Biochemist: Our target is the SCP2 domain-containing protein from a bacterium, and the binder is a minibinder.
Target sequence: MPQVILSETLLSNPDVVSVALLRVLEHLAPASRHGDVGLTVPLAALHLPGVGDLSVPIVLTLGEPSIRATERSIPVRLKARASERFFPRFSGVLRVHPVAEHRADVMLDGRYTPPAGLLGALADATLLRSAARLSLRAFLGRLADEVAREIETPEVLAYERSRVLPESGSPVAYARPHERQAHPDRG
Starting binder sequence: NGMSEEEKERKRKQKIIEELAPELEEMIEEVEERGKGNKEILKEAKRLRKLLRKGMKHWRKNKEKIDPLAVLFRLFSIGSNLEELLSKLN

Predicted structure:
């Protein structure tokens, strides 16, 4: 299966982005679900001609979040709700990669099966891979927009404030950043 | 002399667009036939037909300006929505 890595940059602290991402995913799959979540991916964020009024119905499957080397990682599977003819099947992880104190990348990293399409060998693998990458970009773009909005909610703002104040309420037990991480060169 | 790889790829995509559009029209007709009596499905099928026809008309008038990959992606997206409607009818 072809591999893909896509990212969207958010100009916020990586821990705040991680909390916001988990809250967004919980909103999409309320009530402690280990199951599939039906959702609709709007295509307006791709800024392509003629797709702004279109959405794609998909199924999202979430796994258990984990933390490795200070990165939040959530296993994710994506597929079209109805069939594989026009949308890729994806399996991989959704990651929050810390870039700087006020910058994180939300990344979709994994492998995918391109859409089967209605056209045989004439619709070659390069075309189907291009369509697949656009579909996955649309999903990630929606998610990044939701995370950006979630960061502005009172709940996430309260979390952000509690990170810098002593004796914050019930602190979230995340893996702490390593003290020996490489310095970003700010020039 | 022969066409460049870029010209061959563009023509390939354009041929696929021309072949896929009528298949999507047939899917719309199937949705409408099987969806008689379901107002929500018929409304969505009508919307998808408008998007398909408007998009094809625009593309045919502007082939040199429009990236055929964007048109193909639009057609794939319409197809995905039609597959969803068909699945609701089973």
Everything we say here about binding, structures and outcomes alike, comes from computational prediction, not measurement. Can I order Ser77Asp together with Glu84Gln without worrying about losing binding?

Structural biologist: No, binding is predicted to drop sharply, so the starting design remains the best design so far. Both positions are on the binder's helix 3. Ser77 lightly touches the target's Leu43, Leu54 and Val56, while Glu84 packs against the target's Pro57 and forms a salt bridge with its Arg81. The double variant has no reliable predicted placement, so its new contacts can't be read. A charge facing greasy residues and the loss of a charge partner could each hurt, but the two mutations aren't separated.

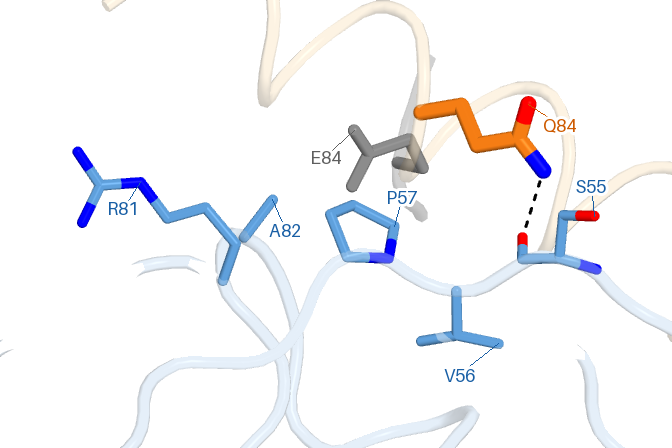
Close-up of Glu84Gln near the target's Pro57 and Arg81, with the old side chain in gray, the new one in orange and the target's residues in blue. Each close-up shows one of several predicted models, with close polar atoms joined by dashes; the text follows the consensus of the predictions, so the two can differ.

Biochemist: Does the Asn81Gly variant show enhanced affinity over the best design so far?

Structural biologist: No, predicted affinity is diminished, and Asn81 stays. This helix 3 side chain hydrogen-bonds to the backbone of the target's Ser55. Glycine has no side chain to do that, and no lasting target contact is modelled there. Elsewhere, the binder's Arg47 loses a hydrogen bond to the backbone of the target's Asp53 and Leu51 loses its packing on Leu54, though the binder's Glu83 gains a hydrogen bond to the target's Ser83. The missing polar side chain is the likeliest reason.

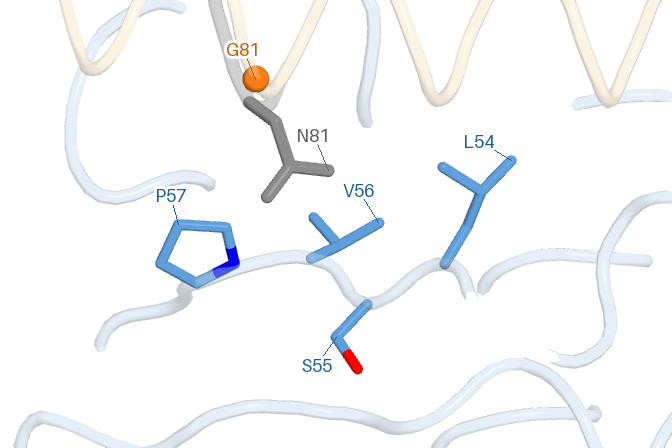
Close-up of Asn81Gly beside the target's Leu54, Ser55, Val56 and Pro57.

Biochemist: Is Phe76Val something I'd regret ordering, binding-wise?

Structural biologist: Probably; predicted binding gets worse, and Phe76 is kept. From helix 3, Phe76 packs against the target's Phe86, Pro115, Leu128 and Ala131. Valine reaches only Phe86 and Leu118. It is still hydrophobic, so the loss probably comes from its smaller size, which leaves less surface to bury among those residues.

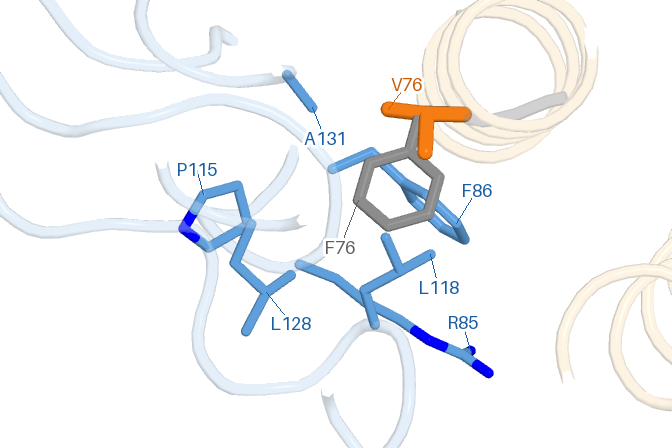
Close-up of Phe76Val among the target's Phe86, Pro115, Leu118, Leu128 and Ala131.

Biochemist: How would you characterise the impact of Lys13Asp plus Phe76Trp on the bound state?

Structural biologist: The bound state is predicted to be strongly destabilised, so neither mutation is carried forward. Lys13, on helix 1, lies against the target's Leu127, and Phe76 fills the helix 3 contact just described. The model can't settle on a trustworthy placement for this variant. Aspartate is shorter than lysine and reverses its charge, while tryptophan is bulkier than phenylalanine. Either change might be to blame, and the pair can't tell us which.

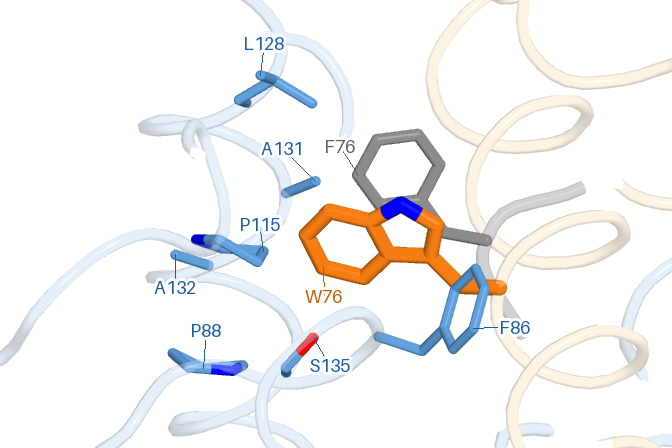
Close-up of Phe76Trp near the target's Phe86, Pro115, Leu128 and Ala131.

Biochemist: Is Ala70Gln an upgrade?

Structural biologist: Yes, a predicted upgrade, and Gln70 joins the best design so far. On helix 3, Ala70 sits against the target's Leu48; Gln70 packs on Leu46 instead. The binder's His58 now reaches Leu48, and its Glu83 packs on the target's Ser83. Against that, Arg47 loses its hydrogen bond to the Asp53 backbone and Ile78 its packing on Leu54. Glutamine's longer side chain may help by reaching further, but the mixed contacts don't fully explain the gain.

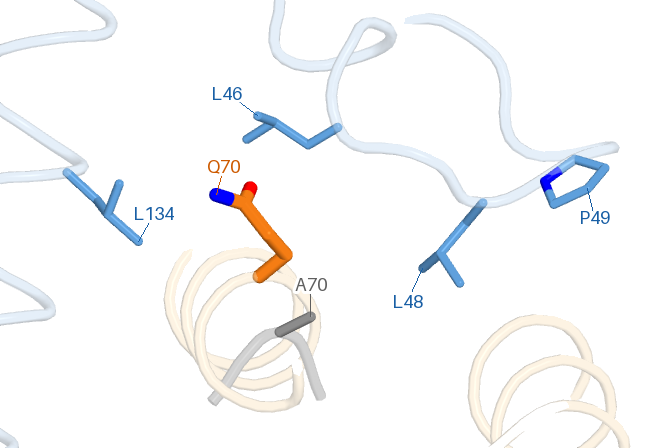
Close-up of Ala70Gln beside the target's Leu46, Leu48 and Pro49.

Biochemist: Can I order Met27Arg, Phe76Leu and Glu83Asp together without worrying about losing binding?

Structural biologist: Yes, binding is predicted to hold about steady, though with no gain the best design so far is unchanged. On helix 1, Met27 packs on the target's Phe86, whereas Arg27 comes near Arg85, a like charge. On helix 3, Leu76 keeps only the Phe86 contact. Asp83 loses Glu83's salt bridge with Arg85 but gains a hydrogen bond to the target's Ser83. Contacts made by the binder's Arg47, His58, Leu69 and Arg74 also shift. Gains may offset losses, but the individual effects stay hidden.

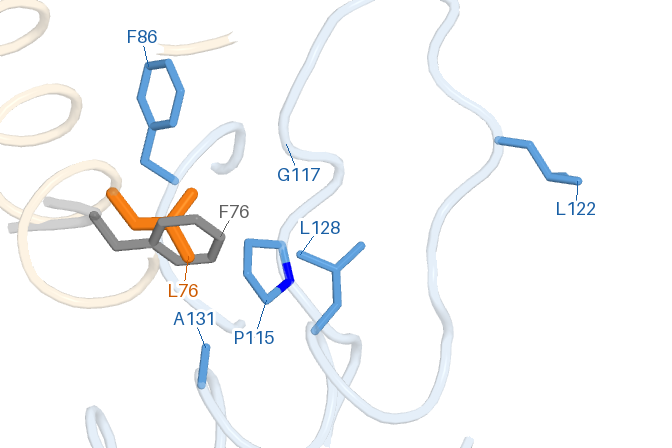
Close-up of Phe76Leu near the target's Phe86, Pro115, Leu122, Leu128 and Ala131.

Biochemist: Does the variant with Arg74Val, Ser77Ile and Glu83Tyr show enhanced affinity over the best design so far?

Structural biologist: No, predicted affinity is greatly diminished, and all three original residues stay. They share helix 3. Arg74 packs on the target's Leu46 and Leu48 and hydrogen-bonds to the backbone of Leu46; Ser77 packs on Leu54; Glu83 pairs with Arg85 and packs on Ser83 and Phe86. With the mutations, no dependable bound arrangement is predicted. Losing the charged partner for Arg85 is one plausible cost, but any of the three could be responsible.

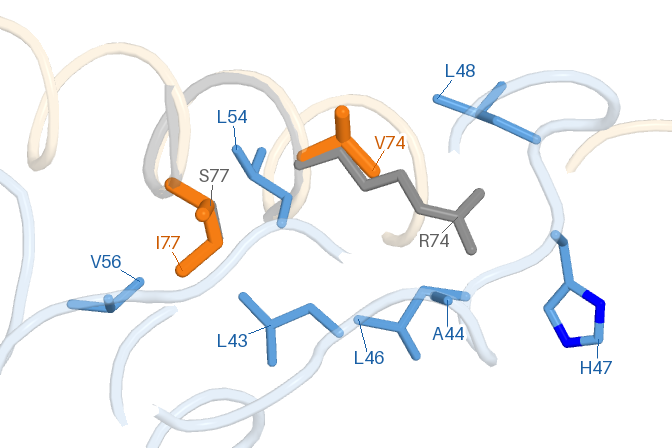
Arg74Val and Ser77Ile laid onto the earlier design's pose, near the target's Leu43, Leu46, Leu48 and Leu54.

Biochemist: Is His58Asn something I'd regret ordering, binding-wise?

Structural biologist: Not really; predicted binding is about the same, and His58 remains in the best design so far. His58, on helix 2, packs on the target's Leu48 and Pro49. Asn58 keeps Leu48 and gives up Pro49. Both side chains are polar, and the smaller one seems to retain enough of the contact.

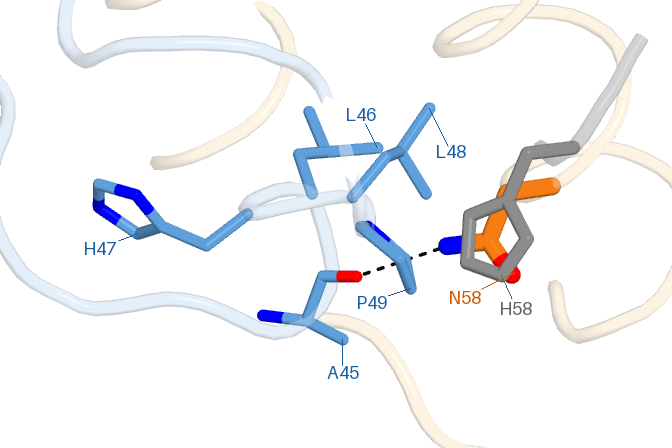
Close-up of His58Asn beside the target's His47, Leu48 and Pro49.

Biochemist: How would you characterise the impact of Glu19Lys with Arg74Phe on the bound state?

Structural biologist: The bound state is predicted to be stabilised, and both mutations are carried forward. On helix 1, Glu19 packs on the target's Ala121, while Lys19 has no steady contact. On helix 3, Arg74 gives up its hydrogen bond to the Leu46 backbone, and Phe74 packs on Leu43, Leu46 and Leu54. An aromatic side chain suits those leucines, which may explain the gain, although the mutations came together. Nearby, Gln70 picks up Ala45, and Phe73 trades Leu43 for Val41.

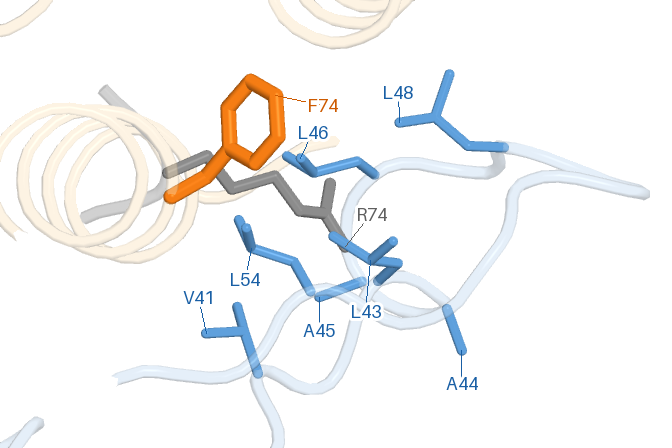
Close-up of Arg74Phe among the target's Leu43, Leu46, Leu48 and Leu54.

Biochemist: Is the combination of Arg12Glu, Leu51Ala and Phe76Leu an upgrade?

Structural biologist: No, a predicted downgrade, so none of the three is kept. Arg12, on helix 1, forms a salt bridge with the target's Asp124; Glu12 has the wrong charge for that and makes no steady contact. On helix 2, Leu51 packs on Leu54, but Ala51 only grazes Val51. On helix 3, Leu76 again keeps Phe86 alone. Each change removes contact, and their shares of the loss can't be divided.

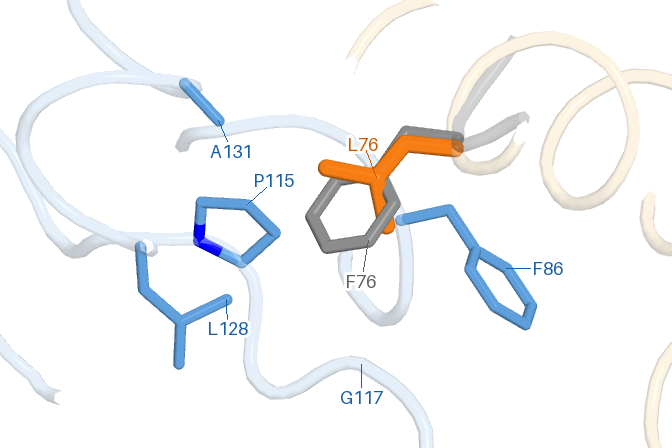
Close-up of Phe76Leu near the target's Phe86, Pro115, Leu128 and Ala131.

Biochemist: Can I order Phe76Met without worrying about losing binding?

Structural biologist: Yes, binding is predicted to hold roughly steady, but Phe76 stays in the best design so far. Met76 still packs on the target's Phe86, Pro115 and Ala131, losing Leu128. The binder's Val71 also loses its packing on Leu46. Methionine is long and hydrophobic, which probably lets it cover most of the same surface.

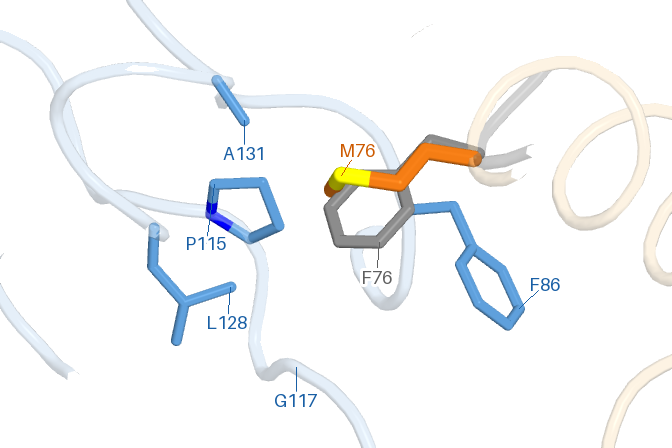
Close-up of Phe76Met beside the target's Phe86, Pro115, Leu128 and Ala131.

Biochemist: Does the variant with Phe73Val, Ser80Val and Glu84Asp show enhanced affinity over the best design so far?

Structural biologist: Yes, predicted affinity is enhanced, and all three mutations join the best design so far. They are all on helix 3. Phe73 packs on the target's Val41, Pro42, Leu134, Ser135 and Ala138; Val73 settles on Ala131 and Leu134. Ser80 makes only slight contact, while Val80 packs on Val56, Pro57, Ser83 and Phe86. Asp84 keeps both the Pro57 packing and the Arg81 salt bridge. The added hydrophobic contact at 80 may help, but no single mutation can claim the gain. The Arg12 salt bridge and the Arg47 hydrogen bond are lost along the way.

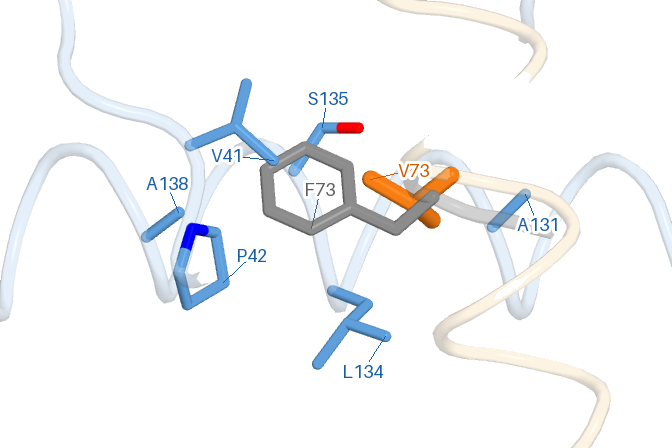
Close-up of Phe73Val near the target's Val41, Pro42, Ala131, Leu134 and Ser135.

Biochemist: Is Asn81Met with Glu83Gln something I'd regret ordering, binding-wise?

Structural biologist: Probably; predicted binding gets worse, and both original residues stay. On helix 3, Met81 packs on the target's Leu54 but loses Asn81's hydrogen bond to the Ser55 backbone. Gln83 still packs on Ser83 and Phe86, yet has no charge to pair with Arg85. Lost polar and charged contacts are a reasonable explanation, with the blame unassigned. The returning salt bridge between the binder's Arg12 and Asp124 doesn't rescue the variant.

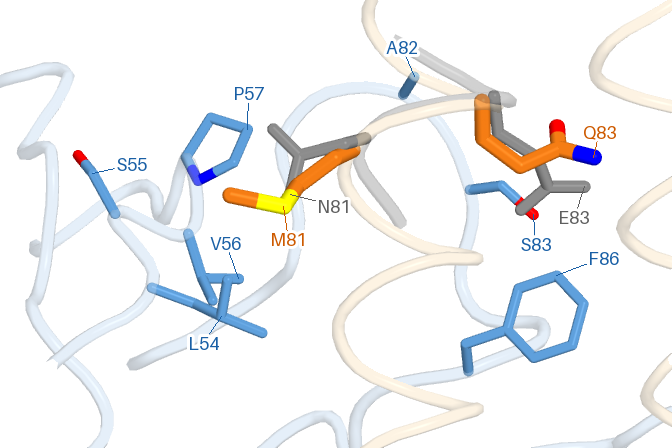
Close-up of Asn81Met and Glu83Gln near the target's Leu54, Ser55, Ser83 and Phe86.

Biochemist: How would you characterise the impact of Asn81Glu on the bound state?

Structural biologist: The bound state is predicted to be destabilised, so Asn81 is retained. The contacts don't readily explain this. Glu81 keeps the hydrogen bond to the Ser55 backbone and adds packing on the target's Leu54 and Ser55, and Arg12 regains its salt bridge with Asp124. The visible losses are small: the binder's Lys54 leaves Val51, and Val80 leaves Pro57.

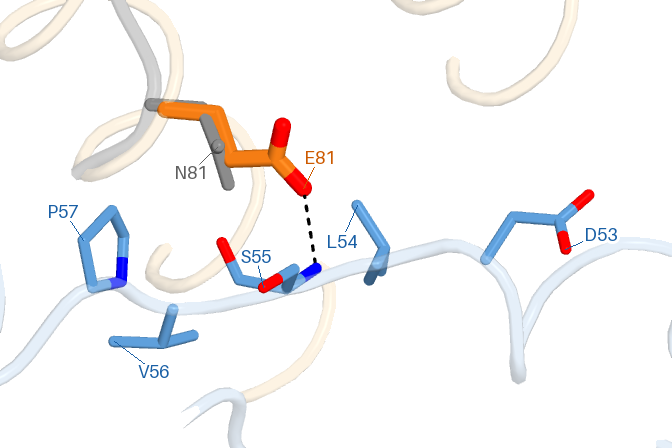
Close-up of Asn81Glu beside the target's Asp53, Leu54, Ser55 and Pro57.

Biochemist: Is Leu51Glu an upgrade?

Structural biologist: No, more of a sidegrade by prediction, and Leu51 stays. On helix 2, Leu51 packs on the target's Val51; Glu51 makes only marginal contact with Val51 and Gly52. Phe74 gains packing on Leu54, which may compensate. Swapping a greasy residue for a charged one at so little cost suggests that this position contributes modestly.

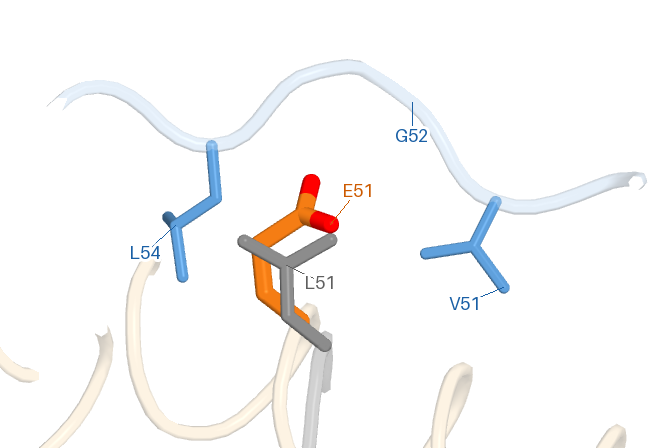
Close-up of Leu51Glu near the target's Val51, Gly52 and Leu54.

Biochemist: Can I order Leu48Val without worrying about losing binding?

Structural biologist: Yes, binding is predicted to stay about level, and the best design so far keeps Leu48. This helix 2 residue has only a faint contact with the target's Leu54, and Val48 has no lasting one. With so little contact to lose, a small effect makes sense. Ile16 does lose Leu122, and Val80 loses Pro57.

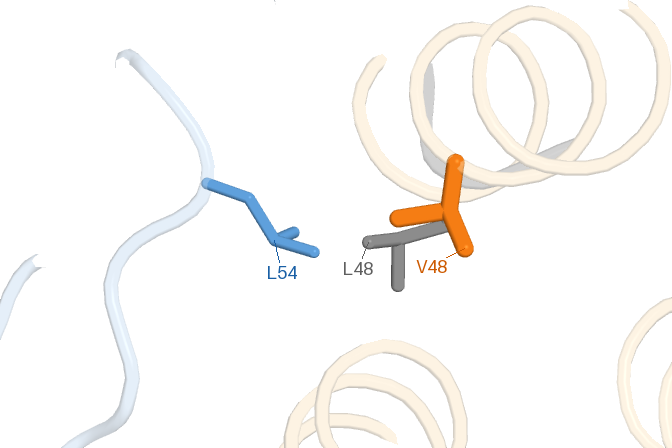
Close-up of Leu48Val beside the target's Leu54.

Biochemist: Which design comes out best overall, and what does it carry?

Structural biologist: The one that took up Phe73Val, Ser80Val and Glu84Asp, on top of Ala70Gln, Glu19Lys and Arg74Phe. It is predicted to bind far better than the starting design, with a confident modelled interface.
Best binder sequence: NGMSEEEKERKRKQKIIEKLAPELEEMIEEVEERGKGNKEILKEAKRLRKLLRKGMKHWRKNKEKIDPLQVLVFLFSIGVNLEDLLSKLN

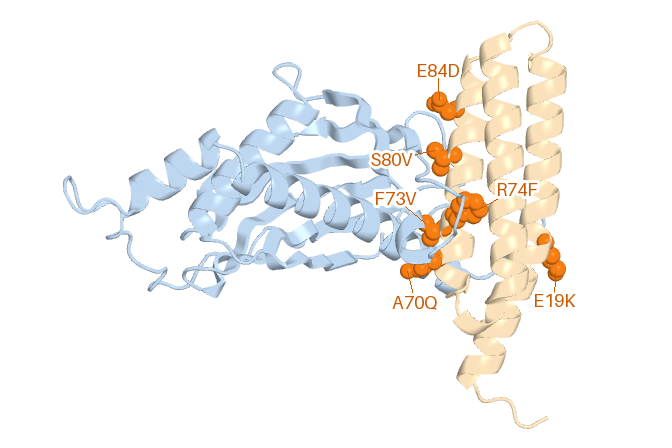
The whole complex, with the target in pale blue, the binder in pale orange and the side chains that differ from the start as orange spheres.

Biochemist: So what does this target want from a binder?

Structural biologist: The predictions favor a helix 3 that is greasy in the middle and polar or acidic towards its end. Position 76 wants a large, flexible or aromatic hydrophobic side chain: Phe is the reference, Met holds level, and Val is too small. Leu gave mixed results in combinations, and Trp failed only alongside another mutation, so both remain uncertain.

Gln at 70 is the one gain isolated to a single mutation. Phe at 74, and Val at 73 and 80, also belong to improved designs, but they arrived in company. Asn at 81 looks hard to replace: Gly and Glu each lose out alone, and Met does so alongside Glu83Gln. Keeping a hydrogen bond there isn't sufficient, as Glu shows.

Acids at 83 and 84 suit the target's Arg85 and Arg81. Asp is tolerated in combination at 83 and appears in the best design at 84, while the neutral replacements all came in weaker combinations. Ser77 is also best left alone for now, since both Asp and Ile there appeared in variants that did much worse, though never by themselves.

Helix 1 adds hydrophobic support through Ile16 and Leu20, which were never mutated, and helix 2 looks more forgiving at 48, 51 and 58. Above all, avoid shrinking residue 76, replacing Asn81, or stacking several changes on helix 3 without testing them singly.